# Fitting a minibinder to Ap4A hydrolase

A histidine on a β-strand, with leucine and valine nearby and arginines and acidic residues around them, marks this site on diadenosine tetraphosphate (Ap4A) hydrolase from Streptomyces. Every structure and binding effect described here is a computed prediction, and none has been measured.

The target sequence: MSDVTPRVSALPPRWMPIGDDPELCSAGHWWDAIRAVETTGRRAIELLHEDGATVGPVILDPGGPEPRLYFLVPPGTAADWAEPGTVPLGQKCHVVVPPAGATEPPGLHWHVFPRGPRSLTQGGPLRKALGQARREQSGPAEAVDS

The starting 85-residue minibinder: SEIEELLKELGLEENKELKKLLSKIKDKEIALKVLEILKSLLSSGFIFKDFDVIRTYVDYKLGKKTSDEIKKEAAKVIYEIVKKR

The binder meets the target through its fourth helix and the loop before it. Each round makes one or more swaps in the best design so far and is compared with it.

## 1. F48W, V53W and Y57L

The binder's Phe48 rests against the target's Leu24 and His94, Val53 against His94, and Tyr57 against Leu24 and Val96. Are F48W, V53W and Y57L together neutral for binding?

No, they are predicted to be very detrimental, and the starting design stays. No reliable binding position emerges. Two tryptophans may crowd His94, though the three swaps cannot be judged separately.

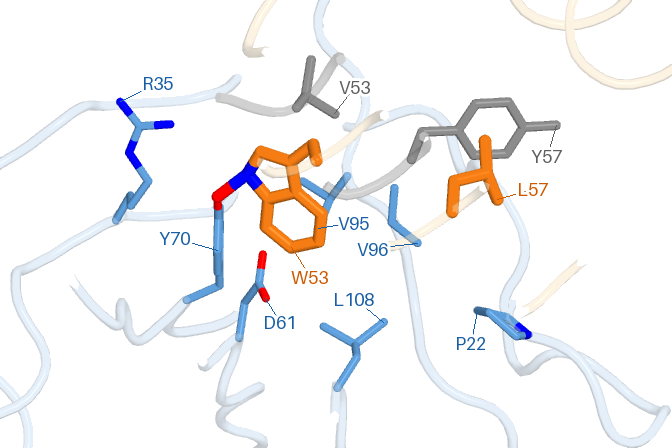
V53W and Y57L near the target's Arg35, Val95 and Val96, with old side chains gray, new ones orange and target residues blue. Here and below, any dashes link polar atoms that lie close in one sampled model; the discussion ignores those that don't recur across predictions.

## 2. F46E, Y57L and K64M

The binder's Phe46 touches the target's His94, Tyr57 lies on Leu24 and Val96, and Lys64 has no steady partner. Are F46E, Y57L and K64M worth making?

Probably, yes. A gain in binding is predicted, and all three carry forward. Glu46 hydrogen-bonds to the target's Ser26 and His94, Leu57 meets Glu23 and Val96, and Met64 stays free. Elsewhere, the binder's Asp50 and Asp52 lose contacts with the target's Arg35. A carboxylate may suit the histidine's polar edge, but the credit belongs to the set.

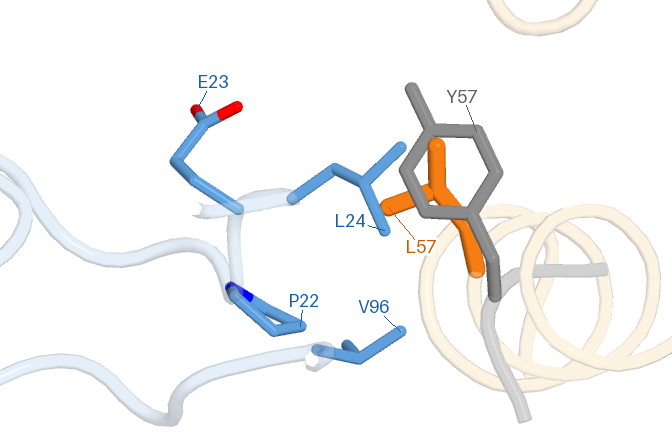
Y57L beside the target's Glu23, Leu24 and Val96.

## 3. L41F, F48Y and V53S

The binder's Leu41 grazes the target's Leu24, while Phe48 and Val53 both touch Leu24 and His94, with Val53 also reaching Val95. What is the expected outcome of L41F, F48Y and V53S?

Probably much weaker binding, so all are dropped. The model cannot place the binder with confidence. Two new hydroxyls may be costly in this largely nonpolar cluster, as may the extra bulk at 41.

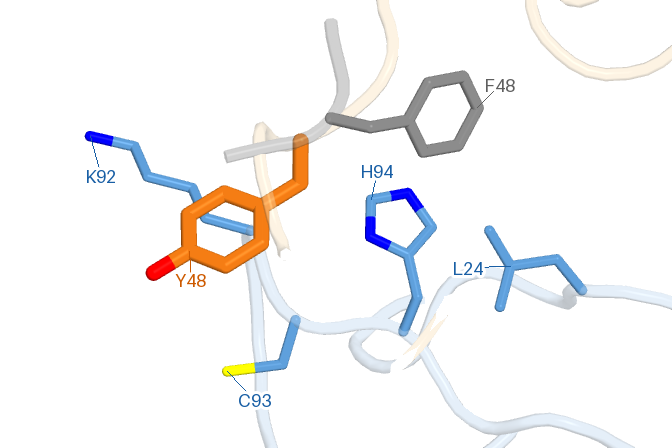
F48Y, laid onto the earlier pose, near the target's Leu24 and His94.

## 4. S67R

The binder's Ser67 sits in a loop with no steady target contact. Should S67R be considered a gain-of-binding swap?

No, it is predicted to lose binding and is set aside. Arg67 finds no partner either, and the salt bridge from the binder's Lys61 to the target's Glu23 disappears. Any influence on that bridge is presumably indirect.

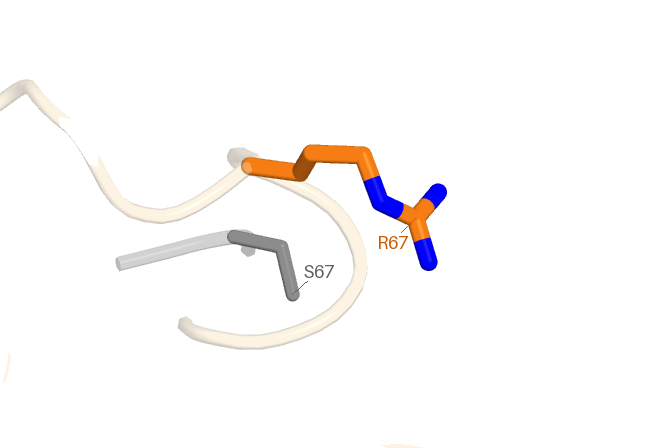
S67R, with no target residue close enough to draw.

## 5. F48Y

The binder's Phe48 spans the target's Leu24 and His94. Would F48Y alone compromise the binder's hold?

Yes, severely, according to the prediction, so Phe48 stays. No dependable docking arrangement appears. Tyrosine adds only a hydroxyl, which suggests that this spot lacks either room or a hydrogen-bond partner for it.

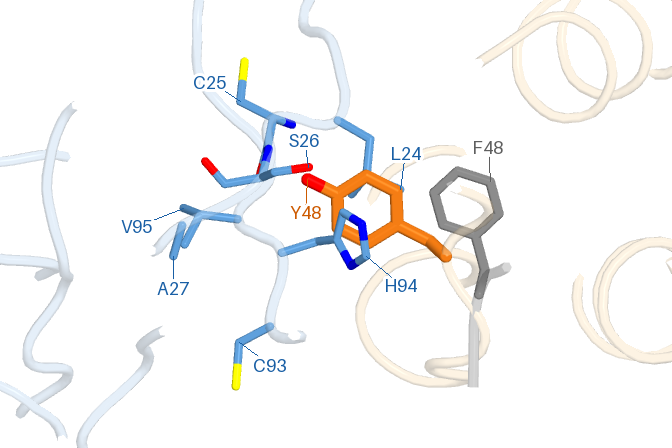
F48Y, laid onto the earlier pose, among the target's Leu24, Ser26 and His94.

## 6. D52E

In the best design so far, the binder's Asp52 on helix 4 has no steady target contact. Does D52E make the binder less effective?

No, it is predicted to be more effective, and Glu52 is kept. The new side chain lies against the target's Arg35. The binder's Asp50 regains its salt bridge to Arg35, while Arg55 and Thr56 engage the target's Asp61, although Val53 and Tyr60 give up some contacts. The extra methylene probably lets the acid reach the arginine and helps the helix settle.

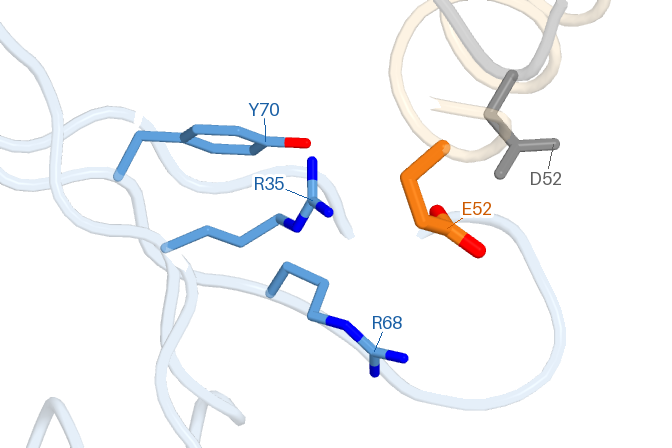
D52E near the target's Arg35, Arg68 and Tyr70.

## 7. D50E and L57R

The binder's Asp50 forms a salt bridge with the target's Arg35, and Leu57 brushes Val96. Is combining D50E and L57R neutral for binding?

No, a large loss is predicted, and neither is kept. The complex has no trustworthy arrangement. The longer acid may misalign the bridge, or arginine may be ill suited beside a valine.

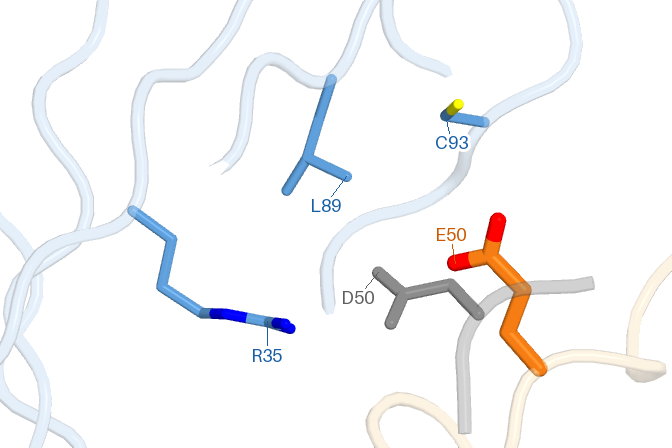
D50E near the target's Arg35, Leu89 and Cys93.

## 8. Y60E and S67R

The binder's Tyr60 touches the target's Gly107 and Leu108 and hydrogen-bonds to Asp61 and the Leu108 backbone. Ser67 has no steady partner. Is it worth trying Y60E with S67R?

Probably, yes. Binding is predicted to improve, and both carry forward. Glu60 keeps a bond to the Leu108 backbone and nestles against the target's Pro22 and Leu108, while Arg67 stays free. A carboxylate is a good acceptor for a backbone NH. Since S67R fared worse alone on an earlier design, Glu60 is the likelier contributor, but it is not tested separately.

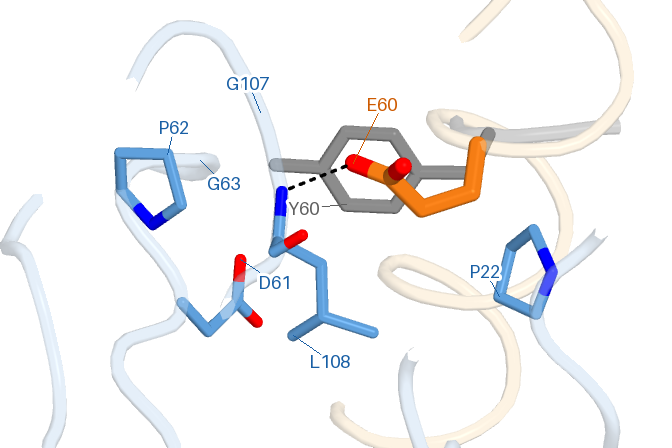
Y60E among the target's Pro22, Asp61, Gly107 and Leu108.

## 9. E4D, I37Q and L41I

The binder's Glu4 on helix 1 and Ile37 on helix 3 have no steady target contacts, and Leu41 only skims the target's Leu24. What should we expect from E4D, I37Q and L41I?

Probably greatly diminished binding, so the set is discarded. None of the new residues holds the target. The contacts explain little here, and the cause may lie in the binder's own fold.

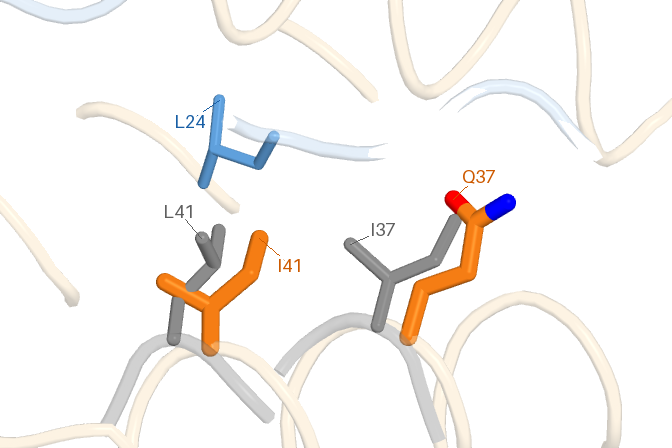
I37Q and L41I, with the target's Leu24.

## 10. I37Q, L41I and K49F

The binder's Ile37 and Lys49 lack steady target partners, while Leu41 lightly touches the target's Leu24. Do I37Q, L41I and K49F make a gain-of-binding variant?

No, they are predicted to lose a great deal and are dropped. The binder shifts and Phe49 lands on Leu24, but Phe48 leaves both Leu24 and His94, and Glu46 loses its bond to His94. The new contact apparently cannot replace those lost.

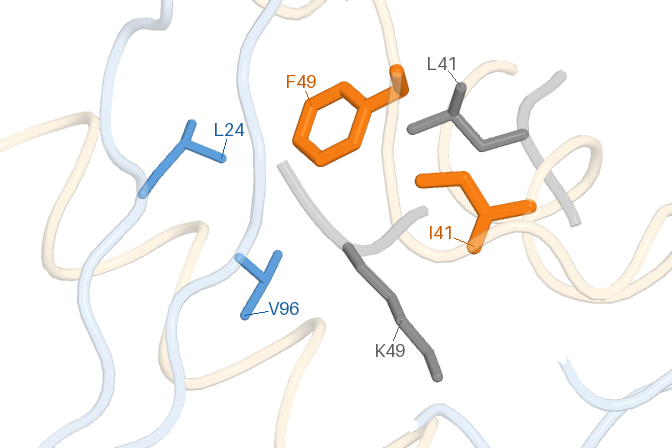
K49F and L41I near the target's Leu24 and Val96, with the old binder laid onto the new pose.

## 11. F48Y

The binder's Phe48 still touches the target's Leu24 and His94, now with Glu52, Glu60 and Arg67 in the design. Would F48Y compromise the hold in this setting?

Yes, the predicted hold weakens sharply, and Phe48 stays. Tyr48 keeps His94 but loses Leu24, and the binder's Glu46 no longer bonds to His94. Accommodating the hydroxyl probably displaces the ring and disturbs the loop.

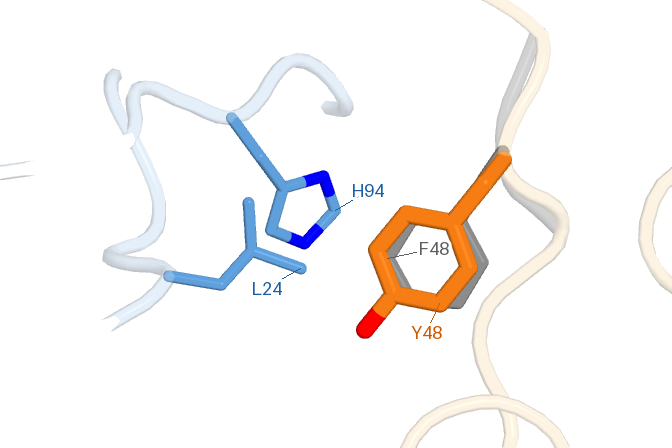
F48Y beside the target's Leu24 and His94.

## 12. I37Q

The binder's Ile37 makes no steady contact with the target. Does I37Q by itself make the binder less effective?

Yes, far less in the model, so Ile37 stays. Gln37 has no target partner either, yet the binder shifts: Leu57 leaves the target's Val96, and Lys61 releases the Pro22 backbone. Isoleucine may brace the binder's helices in a way that polar glutamine cannot. This swap could also account for much of the loss in rounds 9 and 10.

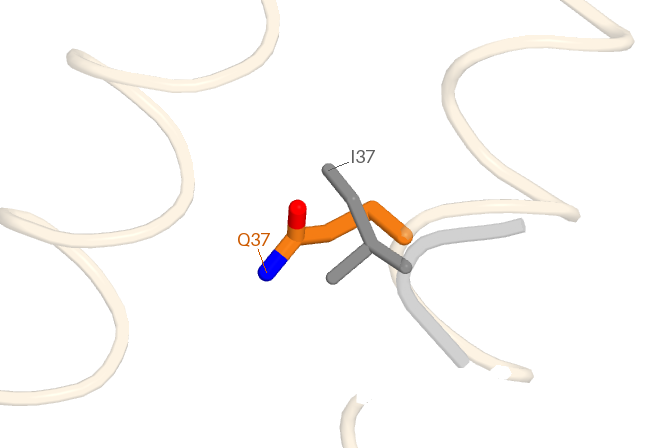
I37Q, with the old binder laid onto the new pose and no target residue close enough to draw.

## 13. F48L, L57R and K61Q

The binder's Phe48 contacts the target's Leu24 and His94, and Leu57 contacts Leu24 and Val96. Lys61 bonds to the Pro22 backbone and pairs with Glu23. Are F48L, L57R and K61Q a neutral combination?

No, they are predicted to be highly detrimental and are discarded. The binder finds no convincing position. It loses an aromatic ring, a nonpolar contact and a charge pair at once, and any of these could matter.

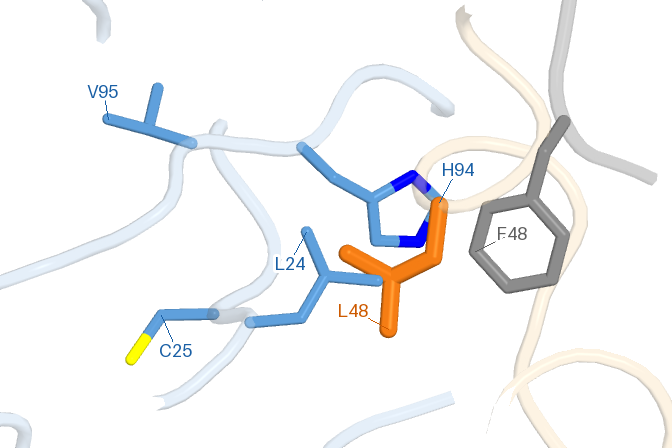
F48L, laid onto the earlier pose, near the target's Leu24, His94 and Val95.

## 14. S40R and I54V

Neither the binder's Ser40 on helix 3 nor Ile54 on helix 4 touches the target steadily. Are S40R and I54V worthwhile?

Not for binding, where little change is expected, so neither is adopted. Arg40 forms a salt bridge with the target's Glu23 and a hydrogen bond to the Leu24 backbone, while Val54 makes no contact. Glu23 already has a partner in the binder's Lys61, so a second may add little, or the smaller valine may offset a gain.

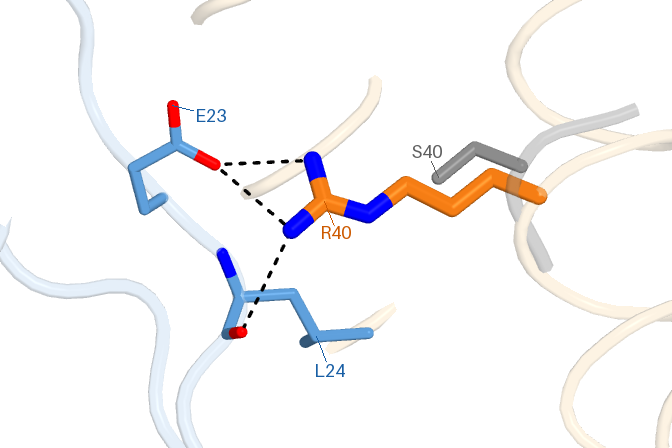
S40R beside the target's Glu23 and Leu24.

## 15. K61M

The binder's Lys61 hydrogen-bonds to the target's Pro22 backbone and forms a salt bridge with Glu23. What is the likely outcome of K61M?

Binding is predicted to fall steeply, and Lys61 stays. The model no longer settles on a placement. Methionine has similar length but no charged amino group, so those polar links probably anchor this end of the helix.

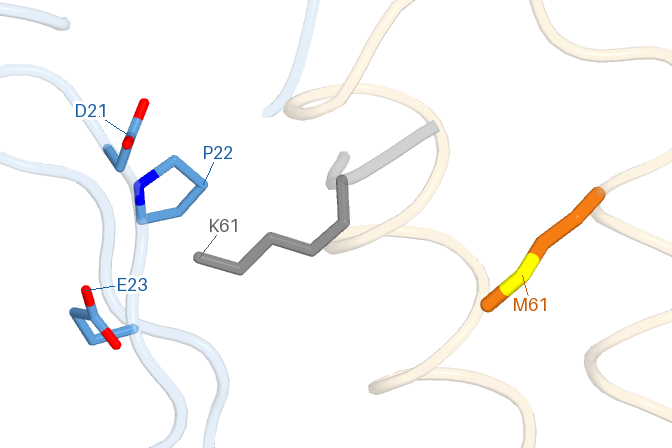
K61M, laid onto the earlier pose, near the target's Asp21, Pro22 and Glu23.

## 16. L32E and S43E

The binder's Leu32 and Ser43, both on helix 3, have no steady target contacts. Should L32E with S43E count as a gain in binding?

No, a large loss is predicted, and both are dropped. Neither glutamate engages the target, so contacts offer no explanation. The added charge might unsettle the fold or repel the target's acidic residues.

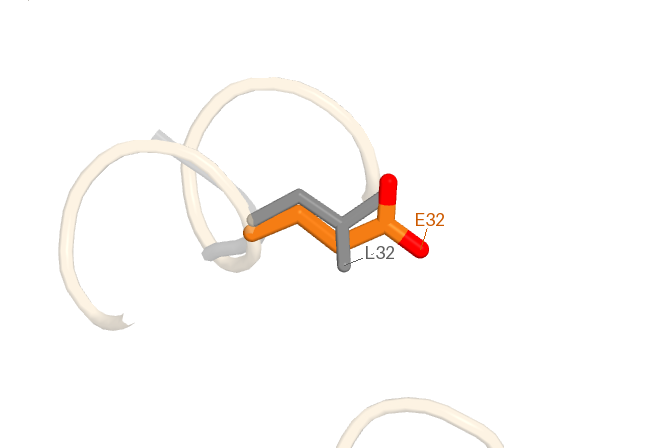
L32E, with no target residue close enough to draw.

## 17. L41M and V53E

The binder's Leu41 just reaches the target's Leu24, and Val53 sits against His94. Would L41M and V53E loosen the binder's grip?

Yes, greatly, by prediction, so neither is kept. No credible bound position is found. Burying an acid in place of valine is the likelier problem, though methionine may contribute.

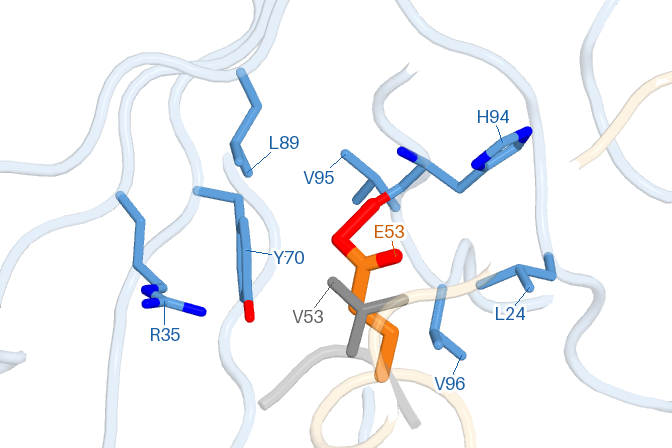
V53E among the target's Leu24, Arg35, His94 and Val96.

## 18. L41W and L57M

The binder's Leu41 makes glancing contact with the target's Leu24, while Leu57 lies against Leu24 and Val96. Do L41W and L57M make the binder less effective?

Yes, it is predicted to be much less effective, and both leucines stay. Trp41 presses against Leu24, and Met57 keeps both of leucine's partners, so the contacts do not explain the fall. Tryptophan's bulk may strain the binder's own packing.

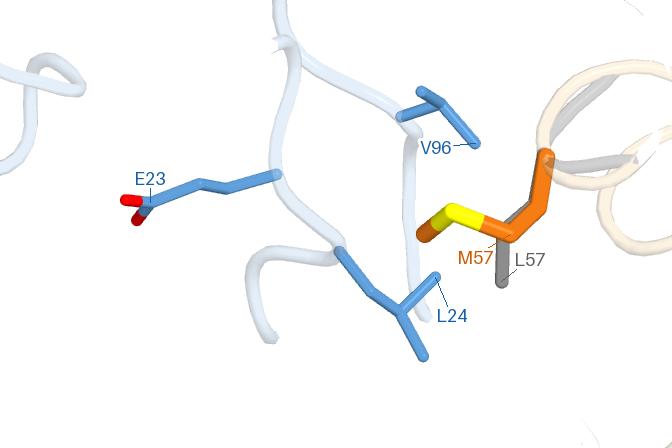
L57M beside the target's Glu23, Leu24 and Val96.

## What this target wants

The best design overall comes from round 8 and carries F46E, D52E, Y57L, Y60E, K64M and S67R. Its predicted binding is far better than the start's, and its interface is modelled with confidence.

The final sequence: SEIEELLKELGLEENKELKKLLSKIKDKEIALKVLEILKSLLSSGEIFKDFEVIRTLVDEKLGMKTRDEIKKEAAKVIYEIVKKR

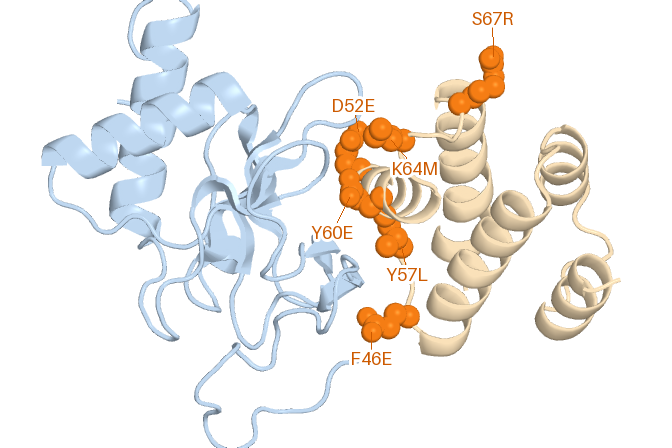
The final complex, with the target pale blue, the binder pale orange and side chains that differ from the start as orange spheres.

The predictions favor a closely fitted nonpolar center. The binder's Phe48 covers the target's Leu24 and His94, Val53 touches His94, and Leu57 covers Leu24 and Val96. The evidence is clearest at 48, where even tyrosine fares badly. Larger or polar replacements at 53, and arginine at 57, also do poorly, though only in combinations.

Around that center, the predictions favor polar side chains with the right charge and reach. The binder's Glu46 bonds to the target's His94, Asp50 pairs with Arg35, and Glu52 rests on Arg35 while pairing with Arg68. Along helix 4, Arg55 touches the target's Gly64, Thr56 bonds to the target's Asp61, and Glu60 to the Leu108 backbone. The binder's Lys61 holds the target's Pro22 and Glu23. Single swaps support glutamate over aspartate at 52 and lysine over methionine at 61.

Behind the interface, the predictions favor keeping the binder's Ile37 and, less certainly, Leu41. They argue against crowding the center, putting polar groups into it, removing the charge at 61, or assuming that a residue with no target contact is free to change.